Reshaping a minibinder against a DinB-like protein

The target, a DinB-like domain-containing protein from Bacillales: MLTRPTVNEYPPFYKRYIDLVPEQDLFSFLEQQSKEVDERLRDLPEDKWGYRYAPNKWRLKEVVGHIIDTELIMHFRLFHISRGDHAPLSGFDQEDYIQASPYGAYDPNSLLDYHKNVRQTTLSTLKGLTDDDWLKQGCIDDQPISTRSLAFIIAGHTLHHLNMIKEKYL

The starting design, an 85-residue minibinder: HRRRPEITKEEFEERLEVIQEKQKNAAEKFNEAVDEARKKRGIKSDFDDDNEEYMKEYFEHYKEYLEEAREVWEEYRELRELYRV

Modelled complex:
Amino acid sequence: MLTRPTVNEYPPFYKRYIDLVPEQDLFSFLEQQSKEVDERLRDLPEDKWGYRYAPNKWRLKEVVGHIIDTELIMHFRLFHISRGDHAPLSGFDQEDYIQASPYGAYDPNSLLDYHKNVRQTTLSTLKGLTDDDWLKQGCIDDQPISTRSLAFIIAGHTLHHLNMIKEKYL
Amino acid sequence: HRRRPEITKEEFEERLEVIQEKQKNAAEKFNEAVDEARKKRGIKSDFDDDNEEYMKEYFEHYKEYLEEAREVWEEYRELRELYRV
Repeated sequence: MLTRPTVNEYPPFYKRYIDLVPEQDLFSFLEQQSKEVDERLRDLPEDKWGYRYAPNKWRLKEVVGHIIDTELIMHFRLFHISRGDHAPLSGFDQEDYIQASPYGAYDPNSLLDYHKNVRQTTLSTLKGLTDDDWLKQGCIDDQPISTRSLAFIIAGHTLHHLNMIKEKYL
Repeated sequence: HRRRPEITKEEFEERLEVIQEKQKNAAEKFNEAVDEARKKRGIKSDFDDDNEEYMKEYFEHYKEYLEEAREVWEEYRELRELYRV
């Protein structure tokens, strides 16, 4: 069942993201969040997309790229675990991913369309899951995590970065 | 089509509850240790990149959590092999 995971279901590191997600239907929240990402960022000028709020911080475009990267990874983990596959999954290095990424060459509208497409794919995966599927656990970096925890992490991680964008980049 | 679990749904749920209690205890022990470390320093957030001494203590407690979590994960994986649905 798709309700807020209990503390046993996720690595404590992810508590910081899960706790941000408001008490409401997660599916509706994820749909509305996709619209908010698009509406908030679509018409920003090109020089804003290159902005860094401090010398060693990502450009806005790279922050959005990181949101996309993280959702792709968490979505893959989610569908893998929901299938009952217990093969352990690796972590990833977010700085290495951004440095190797093509996001610098994306025009901003293409990047936002990419995020929208990724979210739609996530939502399609979530629609098919049974109550038992939501409660299944897998292993990431030697740590247990449930299918529904990953759905909450997607929402909370995106919210964390949207809040940071609003505070530091806009 | 046909599922052939080696234990009943009731047996699975009962043993899963024991595993979940172990997972809960590991997470709560970590959260309590971090909460104490945070309160000693007047830190409001569980994650404070600017406080190196706190983050060192945070990750030392996290290492203890990881050792417990790995052990309990093996118990979960073995239970799931008995109940493939």

The target site includes loop residues Val7, Asn8, Pro11, His86 and Asp142, helical Pro12, Phe13, Lys15 and Arg16, and strand residues Gln137 to Cys139, Gln143 and Pro144. The binder meets it with two helices and the loop between them. Every structure and binding outcome here is computed, not measured. Each mutant is built on and compared with the baseline, the best design so far.

1. Q: What happens with glycine in place of binder Glu28, alanine in place of Phe47 and serine in place of Tyr65? A: Predicted affinity decreases sharply, and no reliable pose emerges. In the baseline, loop residue Phe47 lies against target Phe13 and Arg16, Tyr65 in the second helix covers target Pro12, and Glu28 only grazes target Val7. Removing the aromatic rings probably costs buried surface, though the replacements cannot be judged separately.

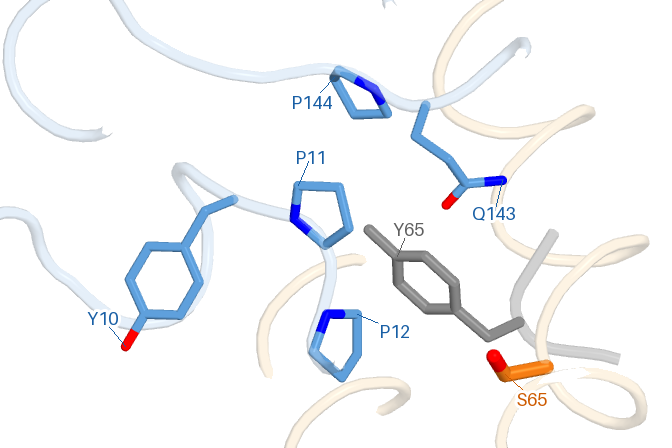
Serine in place of binder Tyr65 near target Pro11, Pro12 and Gln143, with the old side chain gray, the new one orange and the target blue. Dashes in these pictures mark polar contacts in a single prediction; only those that persist from model to model count as bonds in the text.

2. Q: How about leucine in place of binder Phe30 and alanine in place of Arg77? A: The calculation disfavors this mutant, and its placement is uncertain. Phe30, in the first helix, rests on target Pro12, while Arg77 has no lasting contact. Aromatic faces stack well on proline, so leucine may be a poorer partner.

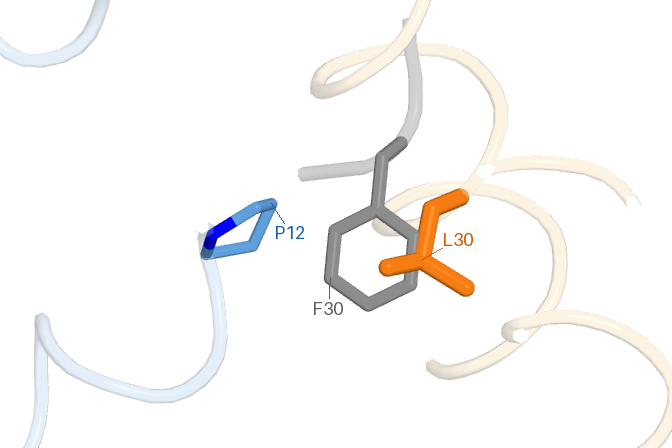
Leucine in place of binder Phe30, beside target Pro12.

3. Q: Suppose we put glutamate in place of binder Gln20 and phenylalanine in place of Tyr62? A: Predicted affinity is much lower, with no dependable pose. Tyr62 packs against target Pro12, Phe13 and Gln143 and hydrogen-bonds to Gln143. Phenylalanine lacks the hydroxyl for that bond, a plausible cause, although the new charge at position 20, near target Asn8, could also contribute.

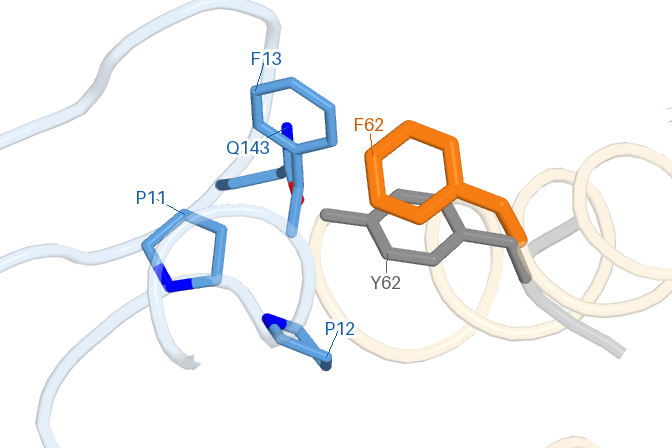
Phenylalanine in place of binder Tyr62, with target Pro12, Phe13 and Gln143.

4. Q: What follows from tyrosine in place of binder Ala27 and glycine in place of Glu28? A: The pair is predicted to diminish binding. Tyrosine keeps alanine's contact with target Val7 and also reaches Pro12, while glycine gives up a faint touch on Val7. These contacts hardly explain the decline; glycine may destabilize the first helix.

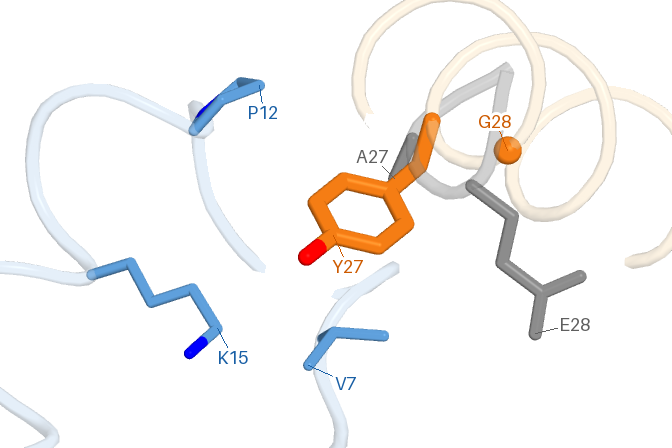
Tyrosine in place of binder Ala27 and glycine in place of Glu28, near target Val7, Pro12 and Lys15.

5. Q: And valine in place of binder Phe47, with tyrosine in place of Arg70? A: This mutant is strongly disfavored by the calculation, which cannot place it reliably. Valine offers target Phe13 and Arg16 much less surface than a ring does, and tyrosine cannot reproduce Arg70's salt bridge to target Asp142. Either loss could matter.

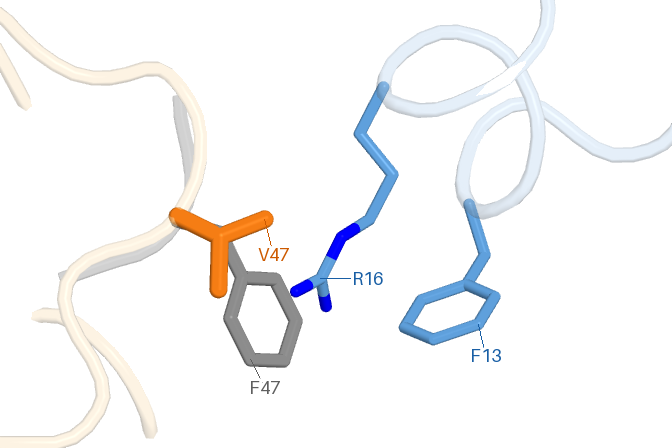
Valine in place of binder Phe47, with target Phe13 and Arg16.

6. Q: What do leucine in place of binder Gln20 and glycine in place of Asn31 do? A: Predicted affinity falls steeply, and the pose becomes uncertain. Gln20 merely brushes target Asn8, as Asn31 does target Pro12 and Lys15, so lost contacts explain little. Glycine's flexibility within the first helix is again a suspect.

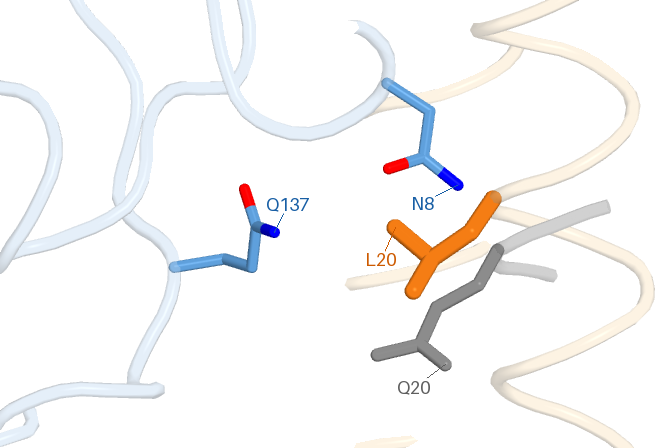
Leucine in place of binder Gln20, near target Asn8 and Gln137.

7. Q: What of glutamine in place of binder Tyr65 and tryptophan in place of Arg80? A: Predicted affinity is lower. Tryptophan meets target His86, as arginine did, but glutamine leaves target Pro12. The binder shifts: its Tyr62 loses target Pro12 and Phe13, while its Arg84 gains a hydrogen bond to the backbone of target Gly84. The ring at 65 may help seat its neighbors.

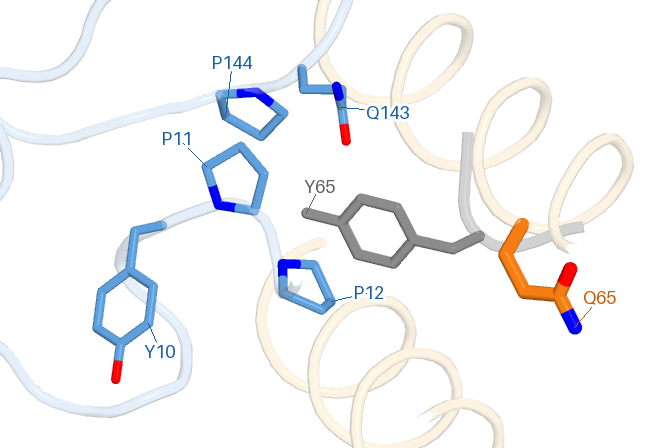
Glutamine in place of binder Tyr65, with target Pro11, Pro12 and Gln143.

8. Q: How does the binder fare with leucine in place of Arg77 and phenylalanine in place of Arg80? A: Predicted affinity increases greatly, and this mutant becomes the baseline. Previously Arg80 touched target His86 and Arg77 had no steady partner. Now both new side chains pack against that histidine, joined by binder Tyr76. His86 seems to suit a nonpolar, partly aromatic surround on the second helix, though the credit belongs to the pair.

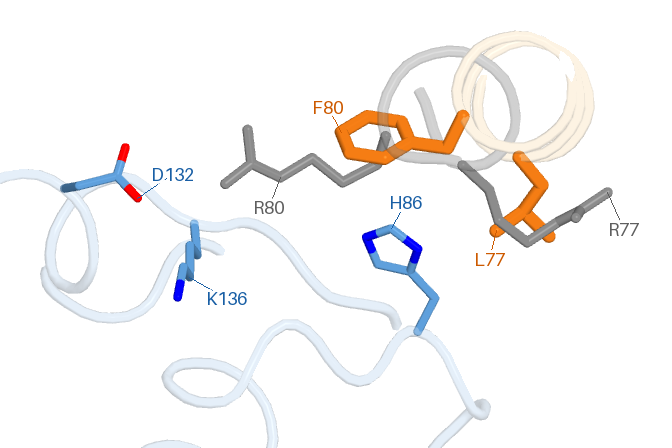
Phenylalanine in place of binder Arg80 and leucine in place of Arg77, with target His86, Asp132 and Lys136.

9. Q: What comes of histidine in place of binder Lys24, methionine in place of Asn31 and histidine in place of Tyr62? A: The trio is predicted to diminish binding severely, and no trustworthy pose is found. Lys24 and Asn31 only skim the target. Tyr62, besides its packing, hydrogen-bonds in this baseline to target Gln143 and the Phe13 backbone. The shorter histidine probably cannot reach the same partners.

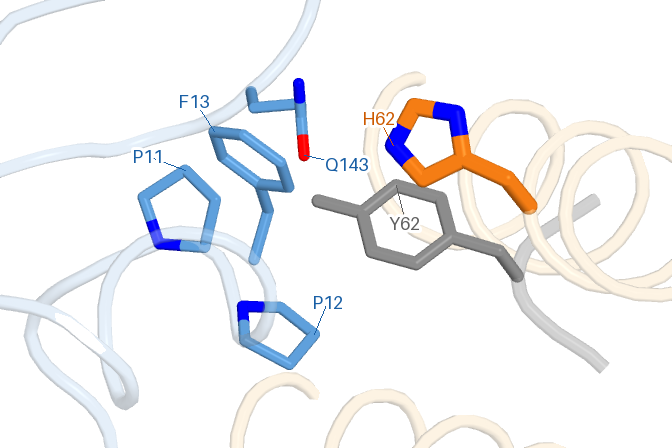
Histidine in place of binder Tyr62, with target Pro12, Phe13 and Gln143.

10. Q: What if we put phenylalanine in place of binder Leu66 and valine in place of Arg70? A: Predicted affinity decreases. Phenylalanine adds target Asp142 to leucine's contact with Gln143, but valine scarcely reaches Asp142, where arginine packed. Elsewhere, binder Gln23 trades its hydrogen bond to target Gln137 for one to the Asn8 backbone, and binder Tyr76 and Leu77 leave target His86. A short, uncharged side chain may suit the acidic Asp142 poorly.

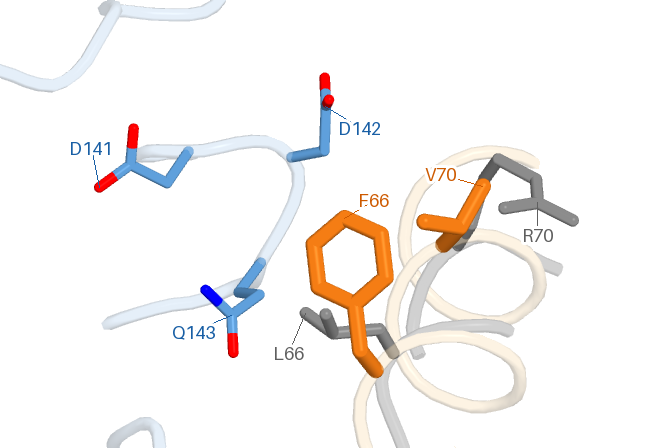
Phenylalanine in place of binder Leu66 and valine in place of Arg70, near target Asp141, Asp142 and Gln143.

11. Q: What is the effect of tryptophan in place of binder Leu16 and arginine in place of Lys24? A: Predicted affinity is essentially unchanged, so the baseline stays. Tryptophan reaches target Gln137, which leucine did not, and arginine turns a glancing contact with target Asn8 into packing and a hydrogen bond. However, binder Gln23 loses its bond to target Gln137, and binder Tyr76 and Leu77 slip off target His86. Gains and losses appear to cancel.

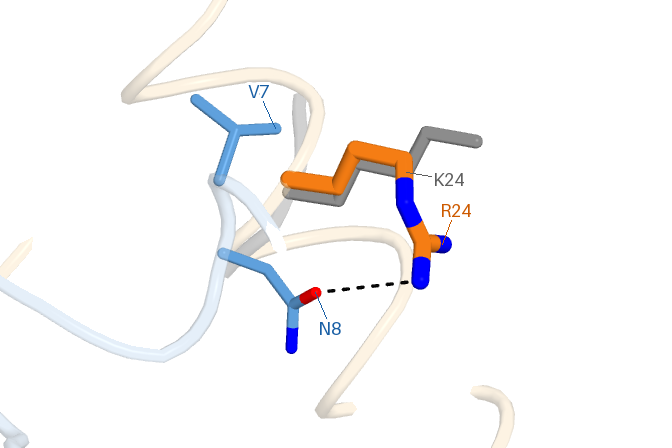
Arginine in place of binder Lys24, with target Val7 and Asn8.

12. Q: How about tryptophan in place of binder Tyr65, lysine in place of Arg70 and isoleucine in place of Val72? A: The calculation favors this mutant, and all three replacements carry forward. Tryptophan retains target Pro12 and Gln143 and extends to Pro11. Lysine forms a salt bridge with target Asp142, where arginine was only packing, and binder Leu66 moves from target Gln143 to Asp142. Position 72 makes no steady contact either way. The broader ring and the charge pairing are both plausible contributors.

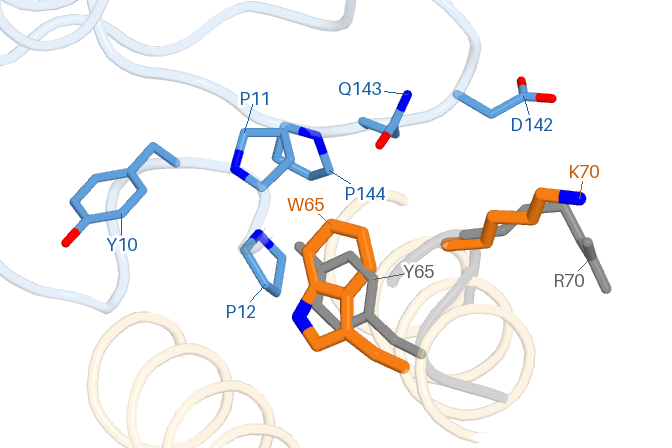
Tryptophan in place of binder Tyr65 and lysine in place of Arg70, with target Pro11, Pro12, Asp142 and Gln143.

13. Q: What happens with tryptophan in place of binder Phe59 and tyrosine in place of Trp65? A: Predicted affinity holds about level, and neither replacement is kept. Trp59, in the second helix, reaches target Phe13, which phenylalanine did not, while Tyr65 gives up target Pro11. Binder Asp46 also comes near the like-charged target Asp19. The added aromatic packing may simply be offset.

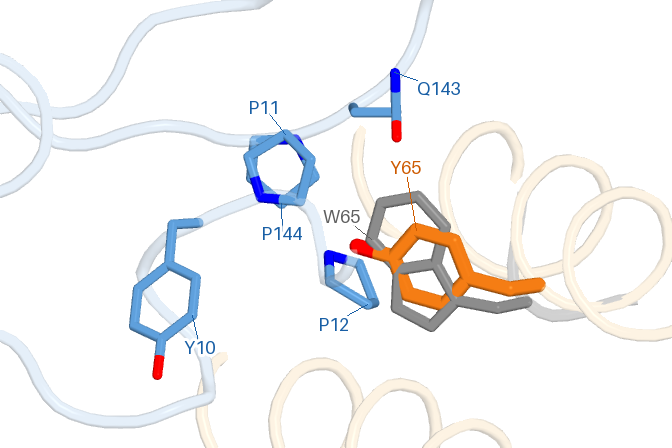
Tyrosine in place of binder Trp65, with target Pro11, Pro12 and Gln143.

14. Q: And tryptophan in place of both binder Leu16 and Phe59? A: This pair is predicted to boost binding and gives a new baseline. Neither old residue had a steady contact; now Trp16 lies against target Gln137 and Trp59 against target Phe13. Binder Ala69 gains target Pro144, and binder Tyr76 leaves target Gln137 and hydrogen-bonds to His86. Each tryptophan appeared earlier in a neutral mutant, so either their benefits add up or their earlier partners masked them.

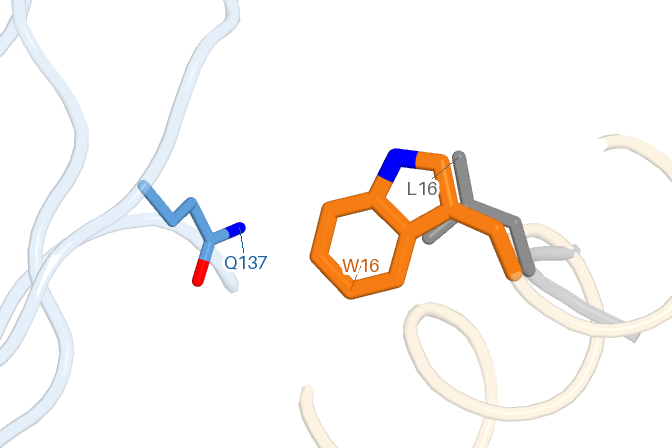
Tryptophan in place of binder Leu16, beside target Gln137.

15. Q: What follows from histidine in place of binder Ala27, histidine in place of Trp65 and asparagine in place of Trp73? A: Predicted affinity is far lower. Trp73, in the second helix, spans target His86, Gln137, Gly138, Cys139 and Pro144; asparagine abandons these for packing and a hydrogen bond with Asp142. His65 keeps only target Pro12. His27 leaves target Val7 for Asn8, Pro12, Pro144 and a bond to the Tyr10 backbone. New polar contacts apparently cannot repay the lost tryptophan surfaces.

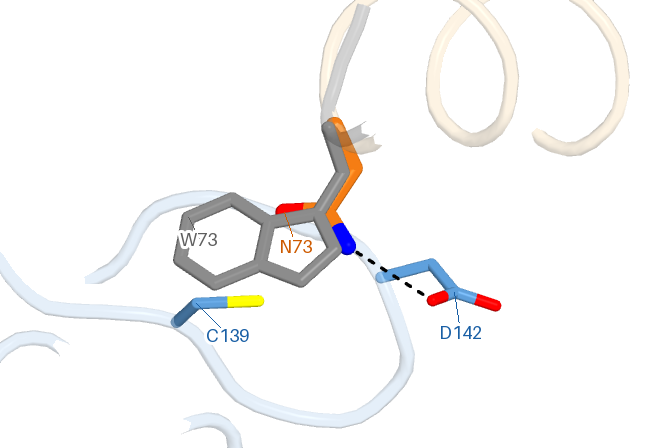
Asparagine in place of binder Trp73 near target Cys139 and Asp142, with the old binder laid onto the new pose.

16. Q: What do phenylalanine in place of binder Asn31 and valine in place of Trp73 do? A: The calculation disfavors them. Phe31, in the first helix, gains target Pro12 and Lys15, where asparagine had no steady hold. Valine touches target Cys139, Asp142 and Gln143 but misses His86, Gln137, Gly138 and Pro144. Taken with the asparagine mutant, this suggests that position 73 needs size as well as nonpolar character.

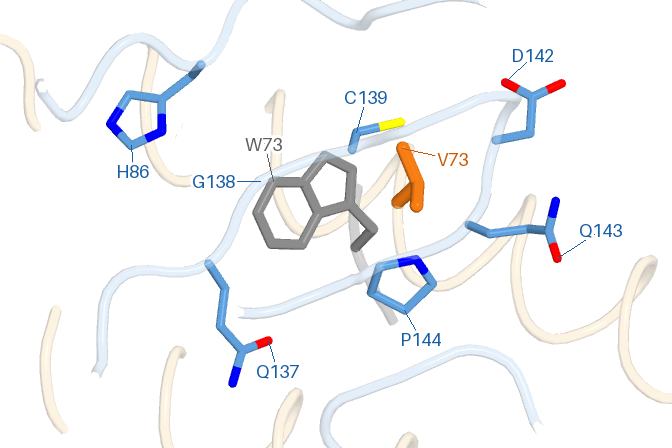
Valine in place of binder Trp73, with target His86, Gln137, Cys139, Asp142 and Pro144.

17. Q: What of tyrosine in place of binder Trp16, leucine in place of Phe47 and lysine in place of Trp65? A: Predicted affinity decreases drastically, leaving no credible pose. The original rings covered target Gln137, Phe13 and Arg16, and Pro11, Pro12 and Gln143, respectively. Leucine has no aromatic face, and charged lysine is probably a poor cover for prolines, but no single replacement can be blamed.

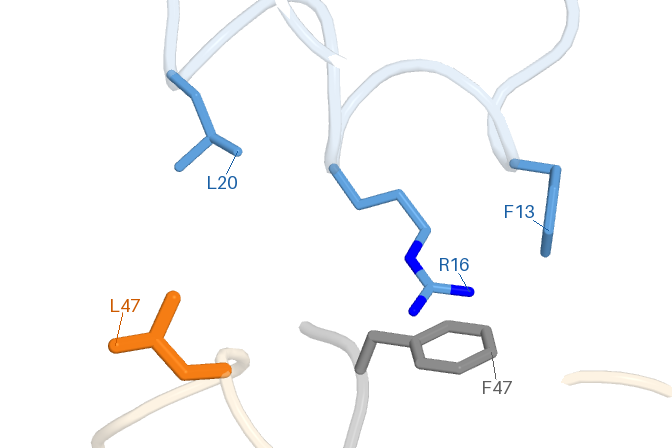
Leucine in place of binder Phe47 near target Phe13, Arg16 and Leu20, with the mutant laid onto the earlier design's pose.

The best design overall is mutant 14, with a confidently modelled interface and much higher predicted affinity than the start. It carries the new binder residues Trp16, Trp59, Trp65, Lys70, Ile72, Leu77 and Phe80.

Its sequence: HRRRPEITKEEFEERWEVIQEKQKNAAEKFNEAVDEARKKRGIKSDFDDDNEEYMKEYWEHYKEWLEEAKEIWEEYLELFELYRV

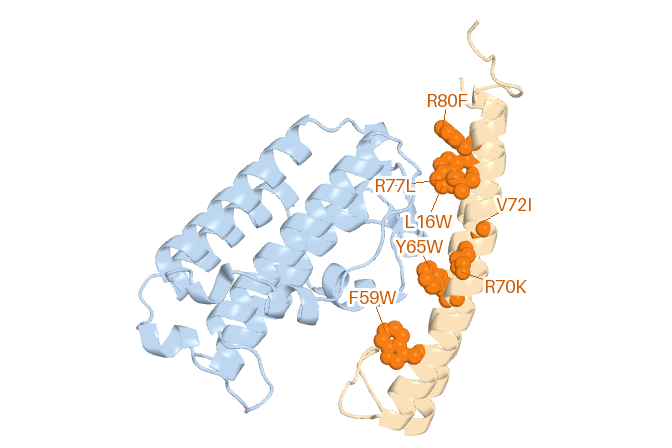
The whole final complex, target pale blue and binder pale orange, with side chains that differ from the start as orange spheres.

What does this target want? Since replacements always came in groups, the preferences are inferred. Around target Pro11, Pro12, Phe13 and Arg16, the predictions favor aromatic binder residues: Phe30, Phe47, Trp59, Trp65 and Tyr62, whose hydroxyl bonds to target Gln143. They favor binder Trp73 across the target strands, Trp16 against target Gln137, and binder Tyr76, Leu77 and Phe80 around target His86. Polar support comes from binder Gln23 bonding to target Gln137, binder Asp46 pairing with target Lys15, and a long, positive side chain at binder position 70 beside target Asp142.

The predictions disfavor mutants that remove the aromatic rings at binder positions 30, 47, 65 or 73, replace Tyr62, neutralize position 70 or put glycine into the first helix. Extra contacts seem to help only when this existing packing survives.